The starting design was a 126-residue nanobody (VHH) that found no well-defined resting place on its target, a sequence from a Methanothermobacter sp. dehydrogenase of the isocitrate/isopropylmalate family, possibly a single domain. All structures and outcomes here were predicted by computation, and none was checked by experiment.

Target sequence: GSAPQIAGKNIANPTAMILTTTLMLKHLNKTQEAQKIQEALERTLLKGIMTPDLGGSASTMEMARAVKEELDNLDKN

Starting nanobody: QVQLQESGGGLVQAGGSLRLSCAASGGTSSINIMAWFRQAPGKAREFAAGIGWRAGITDYEDSVKGRFTISRDNAKNTMYLQMNSLKPEDTAVYYCAALLLERLLQGGSPDEKWYWGKGTQVTVSS

Structure prediction before any mutation:
């Protein structure tokens, strides 16, 4: 089945955890917060800070930190 | 479900200019990144330019920086690639691509994560 592949992917790639958070926020009608997380992810991806399963060379922690840094930058405004 | 339709390809003399368009439809609210990839004869498909769909931040492959400009029109869900100072080496099939939230949750190779258009031929004659 597909469950083992999804589990292995989620372990190596923080994007799944980030996107699940975004979907939960949208479900809870916290659309503005969800959009900020999505925007932070876009900025991270465009800078090429991605894990190998997305085509980059960053570690899971490097990508997660980059997304957090972009999210913090969006919150300053 | 996302559909990507390229237009604007063609034959152009070296030093000339060309503008590609990519119209996105279906499920576009989930798009994270739109990009242009290109595939020269006998070569692998390679990233040329990308744009963050909501933030508008852009990035370019080194060989096209300063010559290509990616942009978008939010009202039309359309991405553009303005290609100036074209060289014979820019000859390739140019593919519009979109990276969506739902595809980021799936396993697979990087090529399986992007939605792809059918491609448009750009030929630069010397």
């Amino acid at each position: 089945g597909s469950a083992p592949q999804i589990a292995g992917k989620n372990i190596a790639n923080p994007t799944a955890m980030i996107l699940t958070t975004t979907l939960m926020l949208k479900h809870l009608n916290k659309t503005q917060e969800a959009q900020k997380i999505q925007e932070a992810l876009e900025r991270t991806l465009l800078k090429g800070i991605m894990t190998p399963d997305l085509g980059g060379s960053a570690s899971t922690m490097e990508m997660a930190r980059a997304v957090k840094e972009e999210l913090d930058n969006l919150d300053k405004n | 479900q996302v559909q990507l339709q390229e237009s604007g390809g063609g034959l152009v003399q070296a030093g000339g200019s060309l503008r590609l368009s990519c119209a996105a439809s279906g499920g576009t609210s989930s798009i994270n990144i739109m990009a242009w990839f290109r595939q020269a004869p006998g070569k692998a498909r390679e990233f040329a330019a990308g744009i963050g769909w909501r933030a508008g931040i852009t990035d370019y492959e080194d060989s096209v920086k300063g010559r290509f400009t990616i942009s978008r029109d939010n009202a039309k869900n359309t991405m553009y690639l303005q290609m100036n100072s074209l060289k014979p080496e820019d000859t390739a099939v140019y593919y519009c691509a979109a990276l969506l939230l739902e595809r980021l949750l799936q396993g697979g190779s990087p090529d399986e994560k992007w939605y792809w258009g059918k491609g448009t031929q750009v030929t630069v004659s010397s």

Residues are numbered sequentially along each chain, not by an antibody scheme. Mutations were always in the binder, and target residues are labelled as such. Each mutant was built from and compared with the best design so far, called the reference.

## Mutant 1: L105→I

L105, in the binding loop CDR3, had no reliably assigned partners before it became isoleucine. The mutation was predicted to be neutral. Moving the side chain's branch point left the pose unresolved, and the starting design remained the reference.

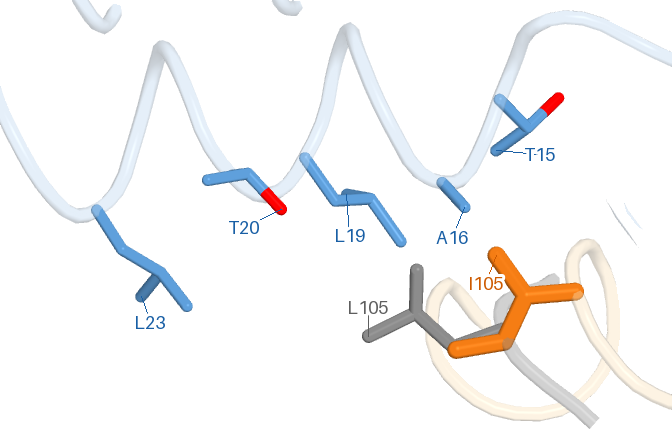
L105→I is shown with target L19, T20 and L23, with the old side chain gray, the new one orange and target residues blue. Each close-up shows one of several predicted models, with close polar atoms joined by dashes; only those that persist from model to model count as bonds in the text.

## Mutant 2: R54→Y + L101→T + L105→V

A CDR2 arginine became aromatic and two CDR3 leucines shrank, all at positions with undefined contacts. Predicted affinity was about the same. The nanobody still lacked a convincing placement, and the set was not kept.

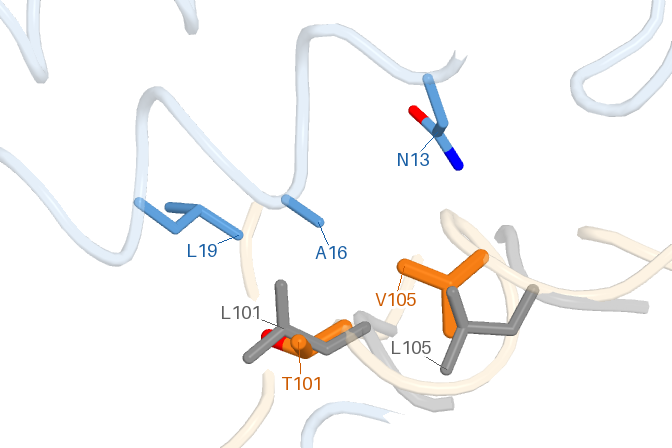
L101→T and L105→V appear with target N13, A16 and L19, the old binder overlaid on the new pose.

## Mutant 3: I33→Y + L105→I

Tyrosine replaced I33 in CDR1, whose partners were unknown, alongside L105→I. This mutant came out behind in the prediction. Since L105→I alone had been neutral, the bulky tyrosine was the likelier cause, though no dependable pose showed why.

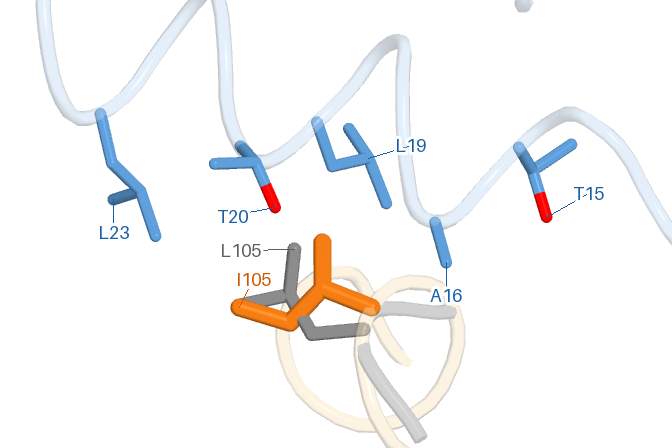
L105→I appears with target L19, T20 and L23, the old binder overlaid on the new pose.

## Mutant 4: L104→V

L104, another CDR3 leucine without established contacts, was shortened to valine. The mutant drew level with the reference in the prediction and was set aside. A smaller aliphatic side chain did not settle the pose.

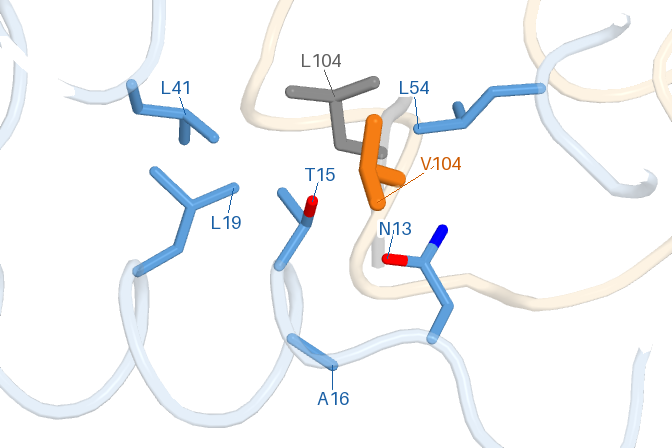
L104→V is shown with target T15, A16, L19 and L54.

## Mutant 5: L101→T + G107→E

Two CDR3 residues with uncertain surroundings gave way to a polar and an acidic one. The pair was predicted to be neutral and was not retained. No clear binding mode emerged from the added polarity.

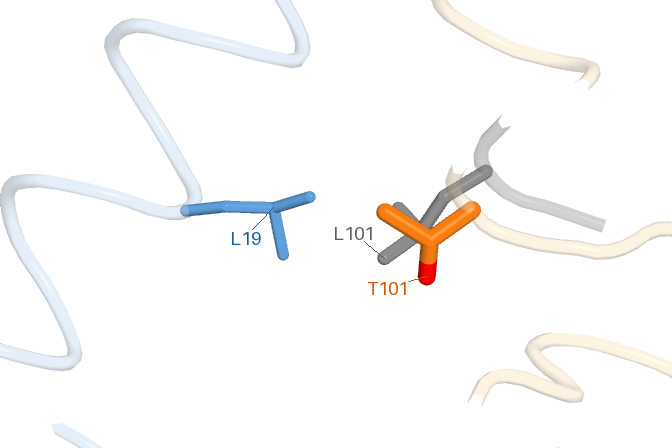
L101→T appears with target L19, the old binder overlaid on the new pose.

## Mutant 6: R54→Y

R54, which had no trustworthy contacts, was now changed to tyrosine by itself. Predicted affinity was lower. With the pose undetermined, nothing explained the loss, or why mutant 2 had tolerated the same mutation.

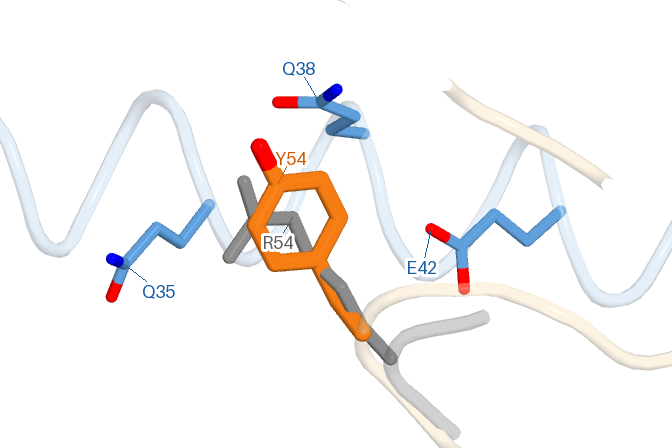
R54→Y is shown with target Q35, Q38 and E42.

## Mutant 7: D59→W

D59 in CDR2, also without defined partners, became tryptophan. This was predicted to weaken binding. Trading a small acid for a large ring produced no settled interface, so the cause remained unclear.

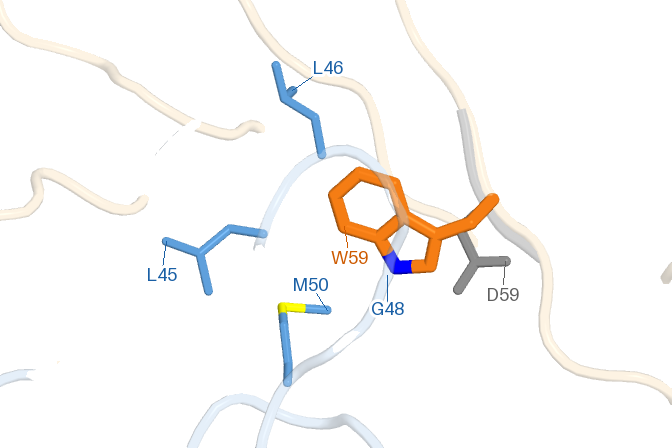
D59→W appears with target L45, L46 and M50, the old binder overlaid on the new pose.

## Mutant 8: G50→V + R54→Y + I57→M

Three CDR2 residues with unassigned contacts changed together. The combination was predicted to be deleterious, and its placement stayed doubtful. R54→Y may have contributed, as it had fallen behind alone, but the other two were not separated from it.

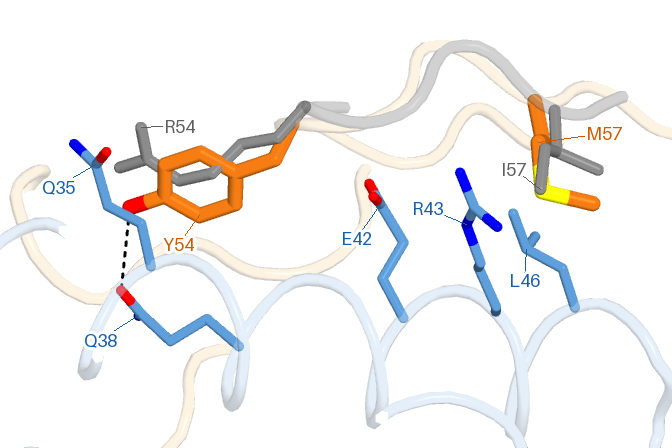
R54→Y and I57→M are shown with target Q38, E42, R43 and L46.

## Mutant 9: A55→T + K113→Y

A55 in CDR2 and K113 in CDR3, neither reliably located on the target, became threonine and tyrosine. Predicted affinity hardly moved. The pose was still ambiguous, and the starting design continued as the reference.

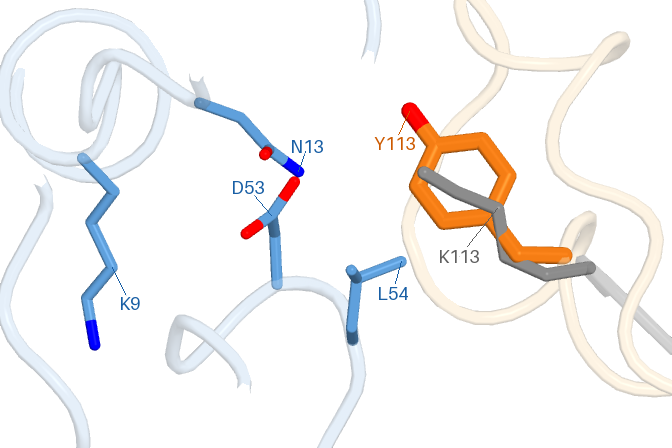
K113→Y is shown with target K9, N13, D53 and L54.

## Mutant 10: S29→G + L104→F + G108→P

CDR1 received a glycine, and CDR3 a phenylalanine and a proline, at positions without known partners. The mutant came out far ahead in the prediction and became the reference, carrying all three mutations forward.

The nanobody now had a defined pose, with F104 lying against target T15, A16, L19 and L54. A broad aromatic ring plausibly covered this largely hydrophobic patch better than leucine or valine could. G29 and P108 made no persistent target contact, but glycine loosens a backbone and proline restricts it, so either might have reshaped its loop. The gain could only be credited to the trio.

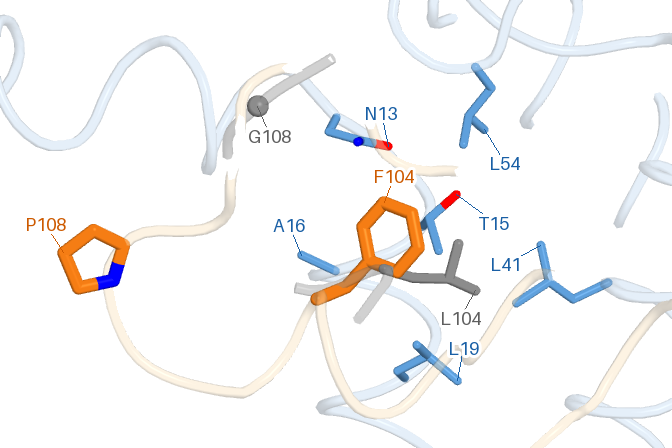
L104→F and G108→P are shown with target T15, A16, L19 and L54.

## Mutant 11: G52→L + I57→Y

In CDR2, G52 had grazed target L46 and I57 had rested against it. Enlarging both was predicted to be neutral, and the reference stayed.

L52 reached target E42, R43 and L46, while Y57 met target R43, L46 and K47, hydrogen-bonding to the lysine. Binder N32 and A55 also picked up target E42 and E39, respectively. However, F104 lost target A16 and L19, and L105 lost target L23. Gains around CDR2 appeared to be offset by losses at CDR3.

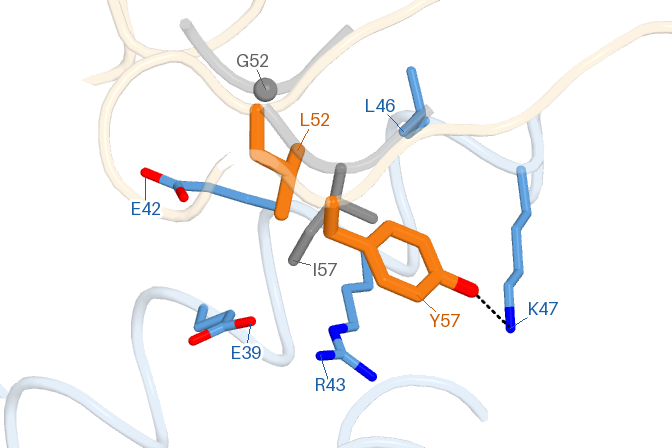
G52→L and I57→Y are shown with target E42, R43, L46 and K47.

## Mutant 12: G50→F + L101→M

G50 had only brushed target L46, whereas L101 had nestled against target L19, Q38 and L41. With phenylalanine and methionine in their places, predicted affinity was far lower. The pose became uncertain. The ring may have lacked room, or flexible methionine may have fitted less well than branched leucine.

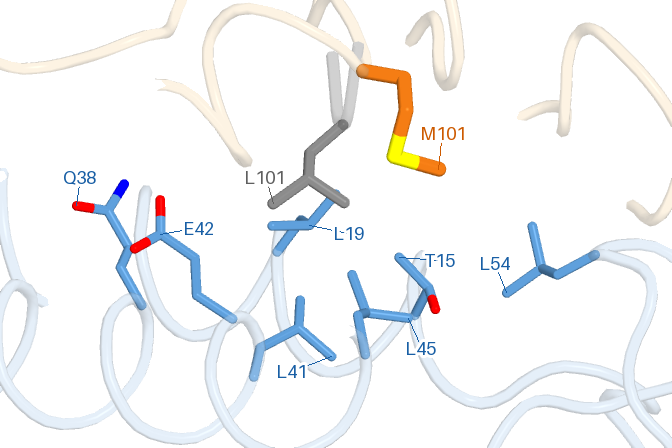
L101→M is shown with target L19, Q38 and L41.

## Mutant 13: D59→F + L101→G

D59, which had leaned on target L46 and K47, became aromatic, and L101 gave up the side chain touching target L19, Q38 and L41. The pair was predicted to weaken binding greatly. No reliable placement remained. Removing leucine's hydrophobic packing was a plausible cause, although D59→F could have shared responsibility.

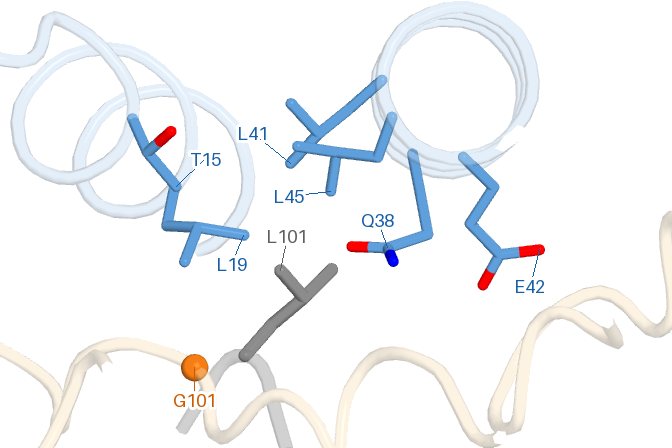
L101→G is shown with target L19, Q38 and L41.

## Mutant 14: G52→W + F104→H

Tryptophan replaced G52 at the edge of target L46, and histidine replaced F104 on target T15, A16, L19 and L54. The mutant fell far behind in the prediction and lost its defined pose. A more polar ring probably suited the hydrophobic patch poorly, but crowding by tryptophan was also possible.

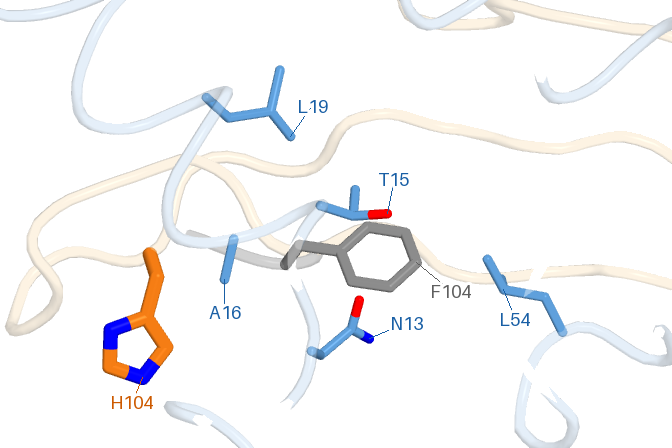
F104→H appears with target T15, A16, L19 and L54, the mutant overlaid on the reference pose.

## Mutant 15: I33→T + G50→L + L105→N

I33 had contacted target E42, L45 and L46, G50 had skimmed target L46, and L105 had covered target L19 and L23. Changing all three was predicted to be strongly deleterious. The interface could no longer be assigned. Polar groups are costly to bury against leucines, which could explain the loss, as could added bulk at position 50.

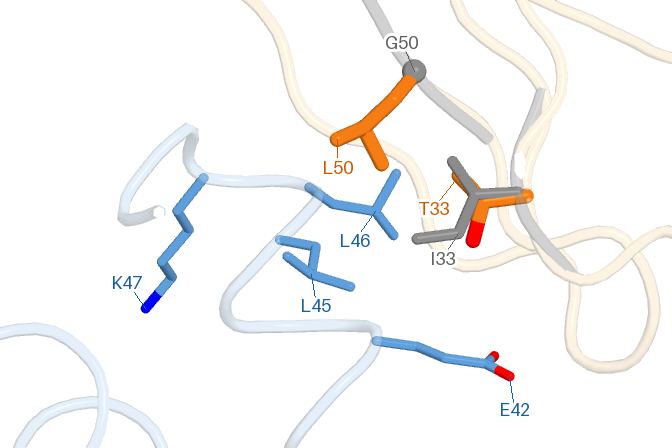
I33→T and G50→L appear with target E42, L45 and L46, the mutant overlaid on the reference pose.

## Mutant 16: K113→Y + W114→G

K113 had lain along target D53 and L54. W114 had pressed against target M50 and L54, with a hydrogen bond to the latter's backbone. Predicted affinity was much lower after the two mutations, and the pose was unresolved.

Glycine could supply neither tryptophan's surface nor its side-chain hydrogen bond, making it the likelier cause. Yet K113→Y was not cleared, because its earlier neutral showing came in a pair, in a design with no settled interface to lose.

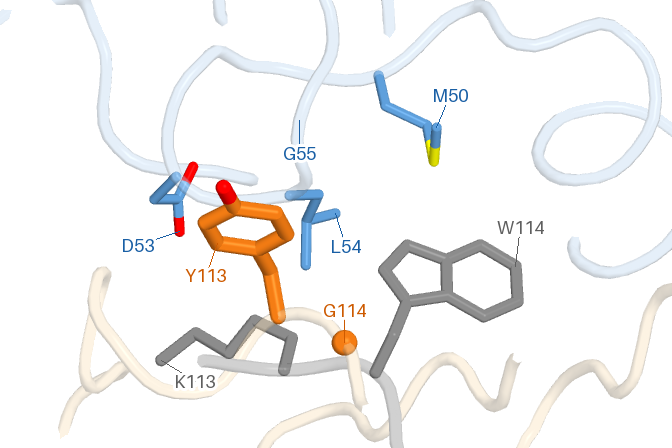
K113→Y and W114→G are shown with target M50, D53 and L54.

## Mutant 17: G52→R

G52, with its marginal contact to target L46, became arginine. This single mutation was predicted to strengthen binding and entered the reference.

R52 lay against target E39, E42 and L46 and formed salt bridges with both glutamates, despite the like charge of target R43 nearby. Framework F37 gained target G55, while binder I33 and I57 lost their packing with target L46. Charge pairing probably supplied the advantage. Leucine and tryptophan could not offer it, although both had been tried only alongside other mutations.

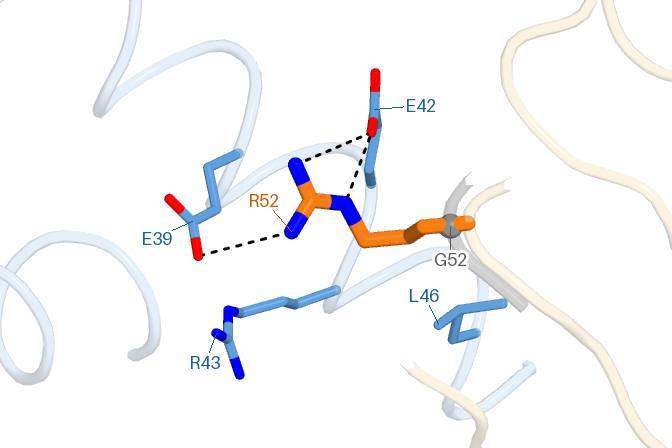
G52→R is shown with target E39, E42, R43 and L46.

## Mutant 18: R54→K + T58→S

In CDR2, R54 had made no lasting target contact, and T58 had just reached target L46. The two conservative mutations were predicted to be beneficial and were kept. K54 still had no steady partner and S58 still only grazed target L46, so the contacts did not explain the gain.

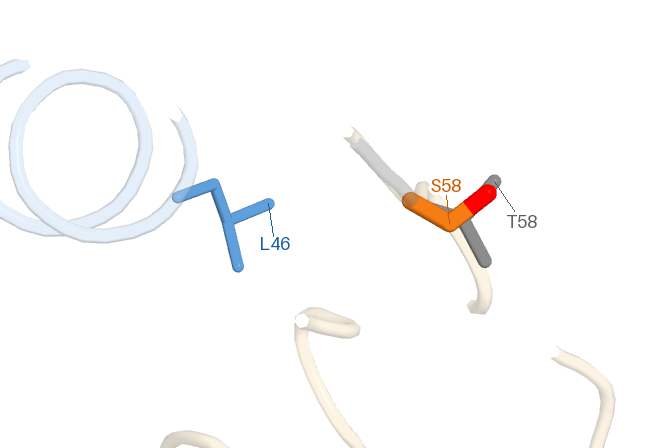
T58→S is shown with target L46.

## The resulting design

Mutant 18 was the best design overall, with a confidently modelled interface and a predicted affinity far higher than at the start. It carried S29→G + G52→R + R54→K + T58→S + L104→F + G108→P.

Final nanobody: QVQLQESGGGLVQAGGSLRLSCAASGGTGSINIMAWFRQAPGKAREFAAGIRWKAGISDYEDSVKGRFTISRDNAKNTMYLQMNSLKPEDTAVYYCAALLLERFLQGPSPDEKWYWGKGTQVTVSS

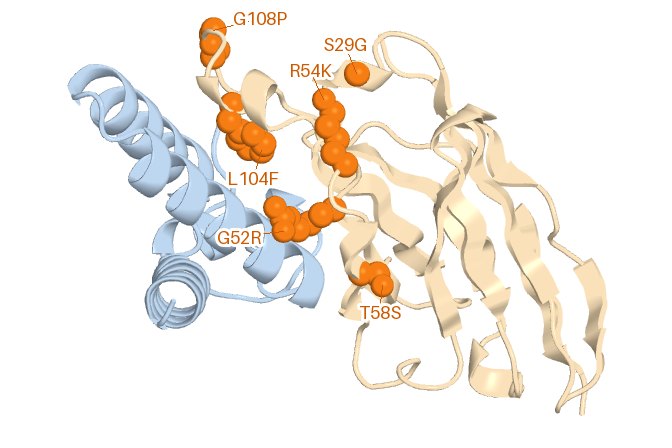
The whole final complex is shown with the target pale blue, the binder pale orange and side chains that differ from the start as orange spheres.

## What the predictions favored

The predictions favored hydrophobic CDR3 side chains around target L19. In the final model, aromatic F104 covered target T15, A16 and L19, L101 met target L19, Q38, L41 and E42, and L105 met target L19 and L23. Further along, the large W114 ring packed against target M50 and L54 and kept its backbone hydrogen bond, while positive K113 formed a salt bridge with target D53.

At target E39 and E42, the favored partner was a long, positive side chain, R52. Polar N32 added a hydrogen bond to target E42, aliphatic I33 touched target E42, L45 and once again L46, and D59 also rested on target L46. Framework aromatics completed the surface, with F37 on target M50 and G55, and F47 on target L46, G48 and M50. G29, P108, K54 and S58 were worth retaining as members of beneficial sets, though their individual roles were unknown.

The changes to avoid, all inferred from combined mutations, were polar replacements at binder positions 33, 104 and 105, methionine or glycine at 101, loss of the ring at 114, and bulk at 50. Aromatics at 59 fell behind both alone and in company. Overall, the predictions favored pairing charges with the target's glutamates while leaving the hydrophobic CDR3 contacts intact.